Client: An arginine sits one helical turn from a glutamate on my target, a HIT domain-containing protein from Burkholderiales. My binder is a nanobody, numbered sequentially rather than by an antibody scheme.

Target: MHTETPASCPLCQPQDETLIWHDEQFRVIAVDDPAYPGFTRVIWNAHAAEMTDLPPAARAHLMQAVWTVEQALRDTLQPHKINLASLGNMVPHLHWHLIPRWQDDLHFPDPVWAAPKHDPARHVIWHDSRLKAIRARLPECHAHIRSALALR

Starting nanobody: EVQLVESGGGLVQAGGSLRLSCAASGRTDSINTIGWFRQAPGKERTFVARIYLKSGITYYADSVKGRFTISRDNAKNTVYLQMNSLKPEDTAIYYCAAEDKRSGALDYAYWGQGTQVTVSS

Predicted complex (target, then binder):
Amino acid sequence: MHTETPASCPLCQPQDETLIWHDEQFRVIAVDDPAYPGFTRVIWNAHAAEMTDLPPAARAHLMQAVWTVEQALRDTLQPHKINLASLGNMVPHLHWHLIPRWQDDLHFPDPVWAAPKHDPARHVIWHDSRLKAIRARLPECHAHIRSALALR
Amino acid sequence: EVQLVESGGGLVQAGGSLRLSCAASGRTDSINTIGWFRQAPGKERTFVARIYLKSGITYYADSVKGRFTISRDNAKNTVYLQMNSLKPEDTAIYYCAAEDKRSGALDYAYWGQGTQVTVSS
């Protein structure tokens, strides 16, 4: 797969992002995935493919932002686990995925890109009062992320 | 295992102020948020304010923003609700409640007994 250039990179030229936070170096967006409420990305604004392409201070800065978002997700949503993944095979522009996981989510304990562990019809049971409470907390979760990043 | 005790309720004239306290005891290291809720006669219990104990970050219902302030004293395991510019509509039993970070269910596992706030016109 050809590595995208800044002009053709969807993260350099974003469309329809749900922005939680933006500053000069990075931004934080919500990922609209109904199966994974709270799915969040921290995106480095400049076009860089790998963490080690960044100067050491910038690496530390980006990872501090990732951990700040992770703590906010844990505090507000109380998932059983957070998955952190950089990946980037399709879009080689540095971004971190933060994925709240519950033991009864669609793929647990497998990665969200694996074959579903559970029948999608079981996801109806997942739509009980727990899922509704998680989704209702999302606006507060996003406000919490903004506050936590501002205090850093 | 966690006990919550409210205090500071009472009768106050409209425009006045009250400060509620919520003292937590027991296994307080298991809780990550304390919130205030209120219930007017014949109505459902509603959210008022929440504080995240580690960060100090706070959230408020729209009906109380700018008038109420939630704060904490972690050394005393106590959370406060400063209620200013009180209105008759604020009349309710006020409950403090705590989320247990071990549950994973976003529910309030621990509740206080409640304290009455009455705002006269």

Consultant: Every structure and outcome here comes from a prediction model, with nothing measured in a lab. That pair is the target's Arg137 and Glu140, in a largely helical site that includes a loop around Gln78. The binder meets it mainly through CDR2 and CDR3. Each candidate is compared with the parent, the best design so far.

Client: What does Lys54Arg in CDR2 do?

Consultant: Predicted affinity rises sharply. Lysine has no steady contact, whereas arginine lies against the target's Gln71 and forms a salt bridge with Asp75. Its longer reach and broad charged tip probably suit that carboxylate. Binder Leu106 also gains contact with target Ala133. This becomes the parent.

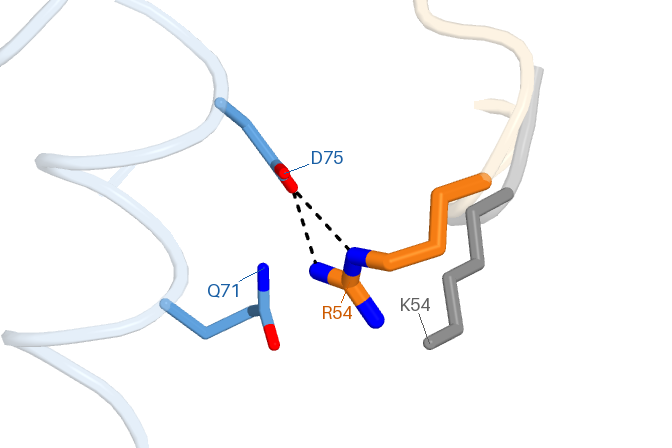
Lys54Arg beside Gln71 and Asp75, with the old side chain gray, the new one orange and target residues blue. Only one of the repeated predictions is pictured each time, with dashes for its possible hydrogen bonds; the text follows the consensus of the predictions, so the two can differ.

Client: And Tyr59Leu, also in CDR2?

Consultant: Predicted binding is greatly reduced. The parent's tyrosine rests on the target's Glu140 and His144 and hydrogen-bonds to the histidine, including its backbone. Leucine has neither ring nor hydroxyl, and the model finds no reliable placement for the binder.

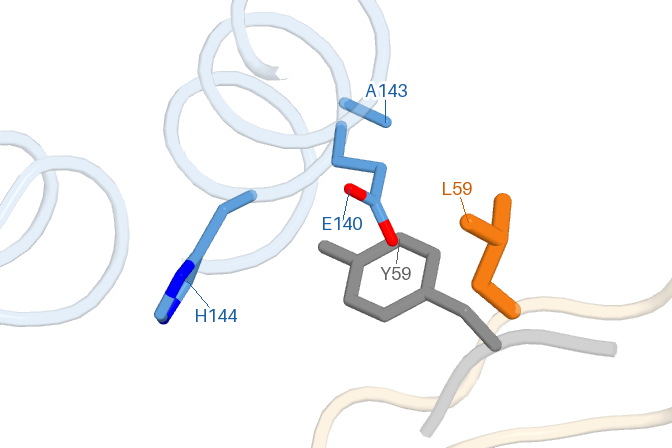
Tyr59Leu with target Glu140, Ala143 and His144.

Client: What about Tyr59Trp?

Consultant: Predicted affinity falls, though less steeply. Tryptophan covers the target's Glu140 and Ala143 but loses the bonds to His144. Binder Arg50 gains packing on Glu140, while Ile57 loses target Ser147. A ring seems to preserve the pose, with tyrosine the better fit, so Tyr59 stays.

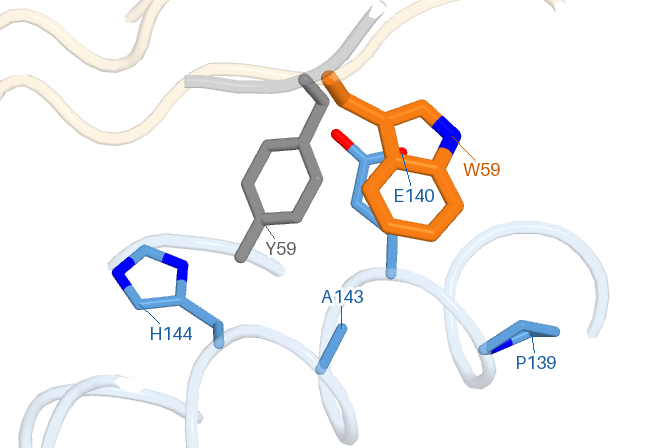
Tyr59Trp with target Pro139, Glu140, Ala143 and His144.

Client: How does Ser55Asp in CDR2 fare?

Consultant: Predicted binding is improved. Serine only grazes the target's His144, while aspartate hydrogen-bonds to it, and binder Gly104 gains a backbone bond to target Gln78. These gains apparently outweigh putting a negative charge near the target's Asp75. The edit is carried forward.

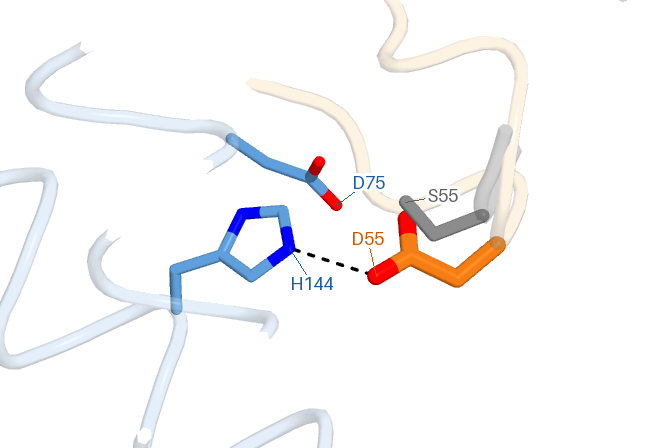
Ser55Asp with target Asp75 and His144.

Client: Tyr52Glu, in the same loop?

Consultant: There is a large fall in predicted affinity. Tyrosine nestles among the target's Asp75, Thr76, Glu140 and His144, hydrogen-bonding to Arg137 and Glu140. With glutamate, no dependable pose emerges. Losing the ring and adding an acid between acids could both contribute.

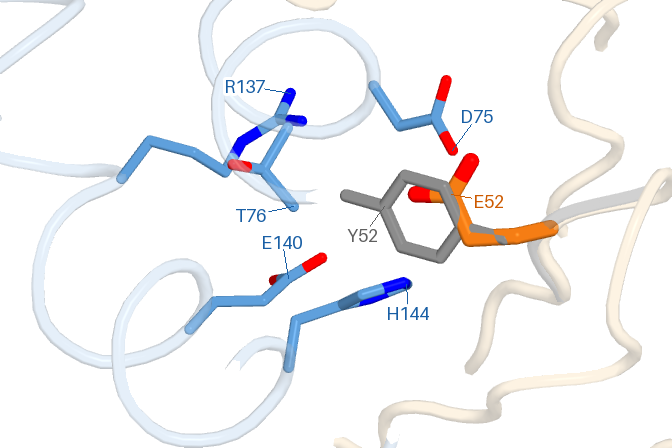
Tyr52Glu laid onto the parent's pose, with target Asp75, Thr76, Arg137, Glu140 and His144.

Client: What happens with Glu99Ser in CDR3?

Consultant: Predicted binding is essentially unchanged. Glutamate forms a salt bridge with the target's Arg137 and packs and hydrogen-bonds against Gln78, which serine merely brushes. Binder Gly104 also loses its bond to Gln78, and Leu106 its contact with Arg137. The contacts don't explain why this costs so little. The parent keeps Glu99.

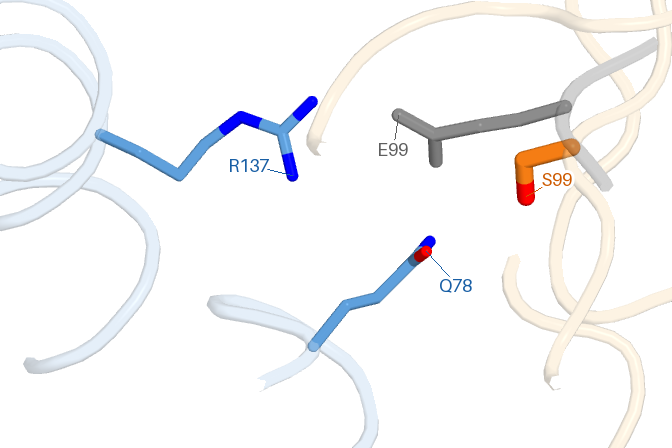
Glu99Ser with target Gln78 and Arg137.

Client: And Leu106Phe, further along CDR3?

Consultant: Predicted affinity rises. Both side chains lie against the target's Leu77, Ala133, Ile134 and Arg137, and phenylalanine gives up leucine's contact with Gln78. The larger, flat ring may fill this mostly hydrophobic patch more snugly. Phe106 joins the parent.

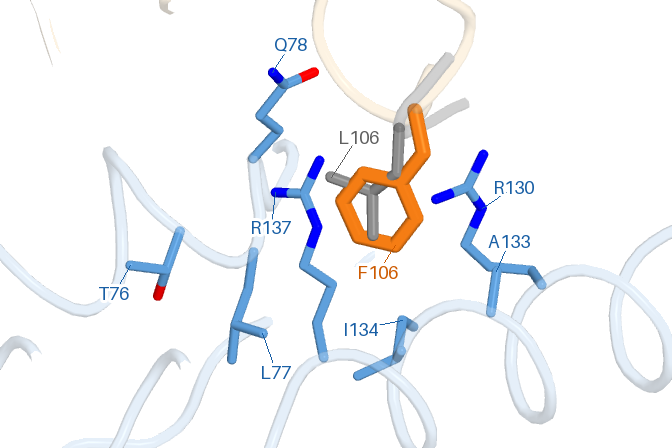
Leu106Phe with target residues including Leu77, Ala133, Ile134 and Arg137.

Client: What does Tyr52Lys give?

Consultant: Predicted binding is severely reduced. In place of tyrosine's packing and its hydrogen bond to the target's Glu140, there is no trustworthy pose. A positive charge might seem suited to the neighboring acids, but apparently cannot replace the ring.

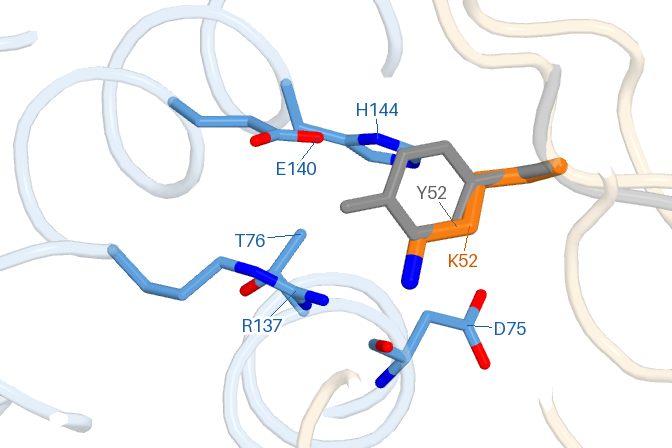
Tyr52Lys laid onto the parent's pose, with target Asp75, Thr76, Arg137, Glu140 and His144.

Client: How about Arg54Lys in the current parent?

Consultant: Predicted affinity falls a long way. Lysine still touches the target's Gln71 but forms no salt bridge with Asp75. The charge is the same, so arginine's reach and hydrogen-bonding geometry are the likely difference.

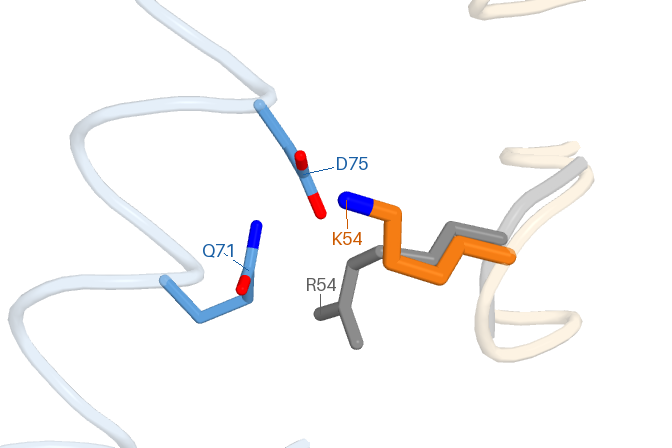
Arg54Lys with target Gln71 and Asp75.

Client: And Arg54Leu?

Consultant: It brings a large reduction in predicted binding. Leucine keeps the packing on the target's Gln71 but cannot pair with Asp75, which suggests that packing alone is not enough.

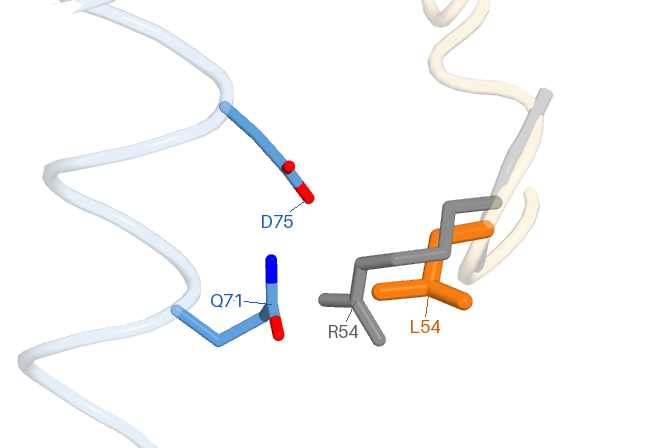
Arg54Leu with target Gln71 and Asp75.

Client: Arg54Tyr?

Consultant: Predicted affinity falls steeply. Tyrosine holds no lasting contact with the target, the binder shifts position, and its Arg50 stops packing on target Glu140. As with lysine and leucine, the bridge to Asp75 is gone. Arg54 stays.

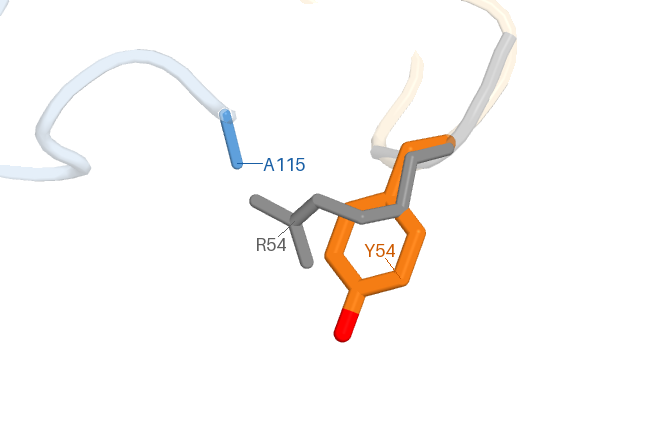
Arg54Tyr with the parent laid onto the new pose, and target Ala115.

Client: What comes of Asp100Gln in CDR3?

Consultant: Predicted binding is improved. Aspartate hardly reaches the target's Gln78, whereas the backbones of binder Gln100 and Arg102 now both hydrogen-bond to it. Since these are main-chain bonds, the neutral side chain may help indirectly, by letting the loop settle differently. This is the new parent.

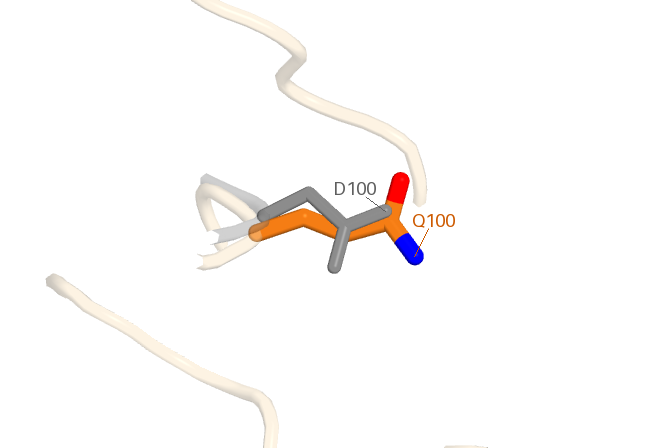
Asp100Gln, with no target residue near enough to be drawn.

Client: What about Tyr52Arg?

Consultant: Predicted affinity falls heavily. Tyrosine's packing and its bond to the target's Glu140 give way to a complex the model cannot settle on. Even a flat, positively charged tip seems a poor stand-in for the ring.

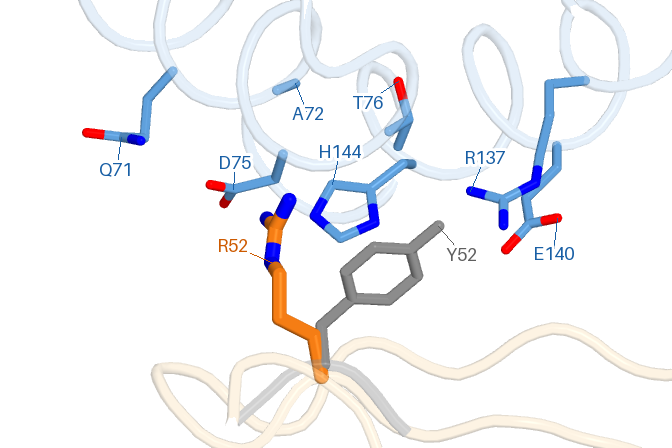
Tyr52Arg laid onto the parent's pose, with target residues including Asp75, Thr76, Glu140 and His144.

Client: And Asn32Tyr in CDR1?

Consultant: Predicted binding is reduced. Asparagine hydrogen-bonds to the backbone of the target's Asp75, while tyrosine leans on Gln78 instead. Binder Tyr52 gains a bond to target Arg137, and Phe106 touches Gln78. However, binder Gln100 and Arg102 lose their backbone bonds to Gln78, and Ser103 leaves target His80. The ring probably crowds CDR3. Asn32 stays.

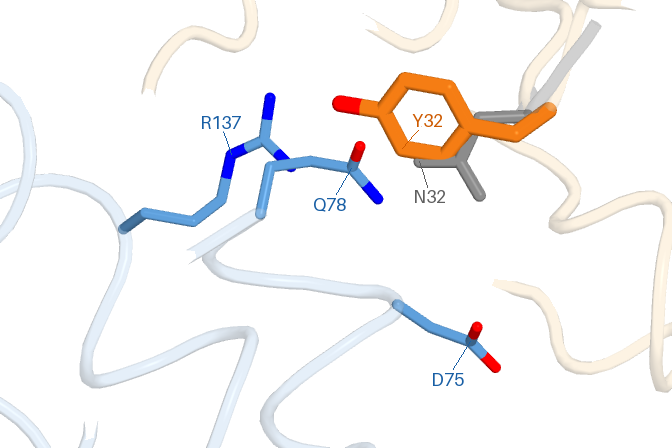
Asn32Tyr with target Asp75, Gln78 and Arg137.

Client: How does Tyr52Asp do?

Consultant: Predicted binding is greatly reduced, with no credible pose to replace tyrosine's contacts across the target's Asp75, Thr76, Glu140 and His144. Both charges fare badly here, so the lost ring and hydroxyl are the likelier common cause, though no uncharged replacement tests this.

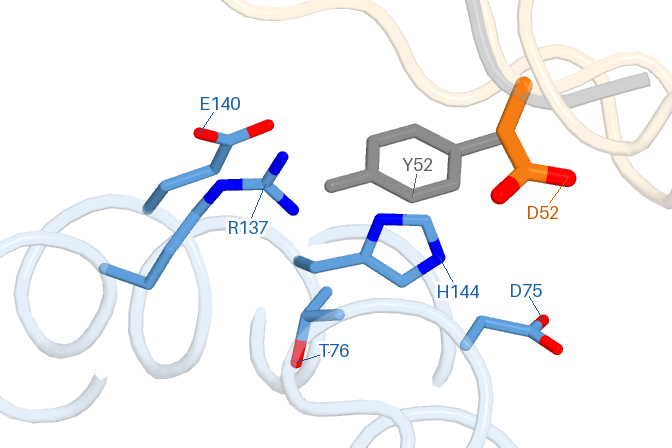
Tyr52Asp laid onto the parent's pose, with target Asp75, Thr76, Arg137, Glu140 and His144.

Client: Which design is best overall?

Consultant: The one with Lys54Arg + Ser55Asp + Asp100Gln + Leu106Phe. Its predicted binding is greatly improved over the start, and its interface is modelled with confidence.

Final nanobody: EVQLVESGGGLVQAGGSLRLSCAASGRTDSINTIGWFRQAPGKERTFVARIYLRDGITYYADSVKGRFTISRDNAKNTVYLQMNSLKPEDTAIYYCAAEQKRSGAFDYAYWGQGTQVTVSS

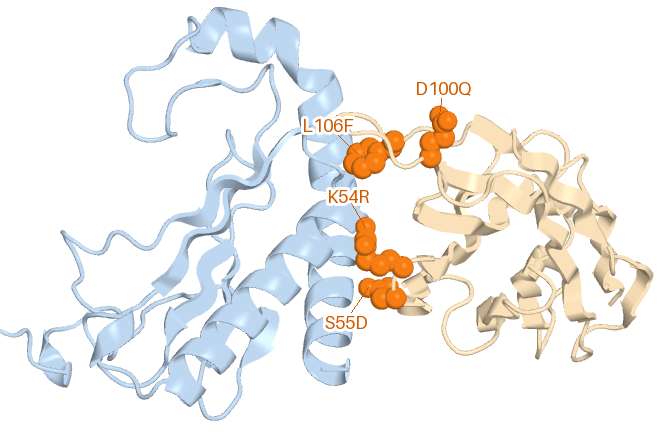
The whole final complex, with the target pale blue, the binder pale orange and the changed side chains as orange spheres.

Client: So what does this target want from a binder?

Consultant: In CDR2, the predictions favor tyrosine at 52 between the target's Asp75 and Glu140, arginine at 54 to pair with Asp75, and aspartate at 55 to hydrogen-bond with His144. They also favor tyrosine at 59 over Glu140 and Ala143, although its bonds to His144 do not persist in the final model. Binder Arg50 pairs with Glu140, and Ile57 lies along the target helix from His144 to Leu151, but neither is tested by an edit.

In CDR3, they favor phenylalanine at 106 on the patch around target Leu77 and Ile134, and glutamine at 100, with the loop's backbone bonding to Gln78. Position 99 tolerates serine despite losing its salt bridge. In CDR1, they prefer the small, polar Asn32.

They argue against charged residues at 52, lysine, leucine or tyrosine at 54, leucine or tryptophan at 59, and a bulky ring at 32.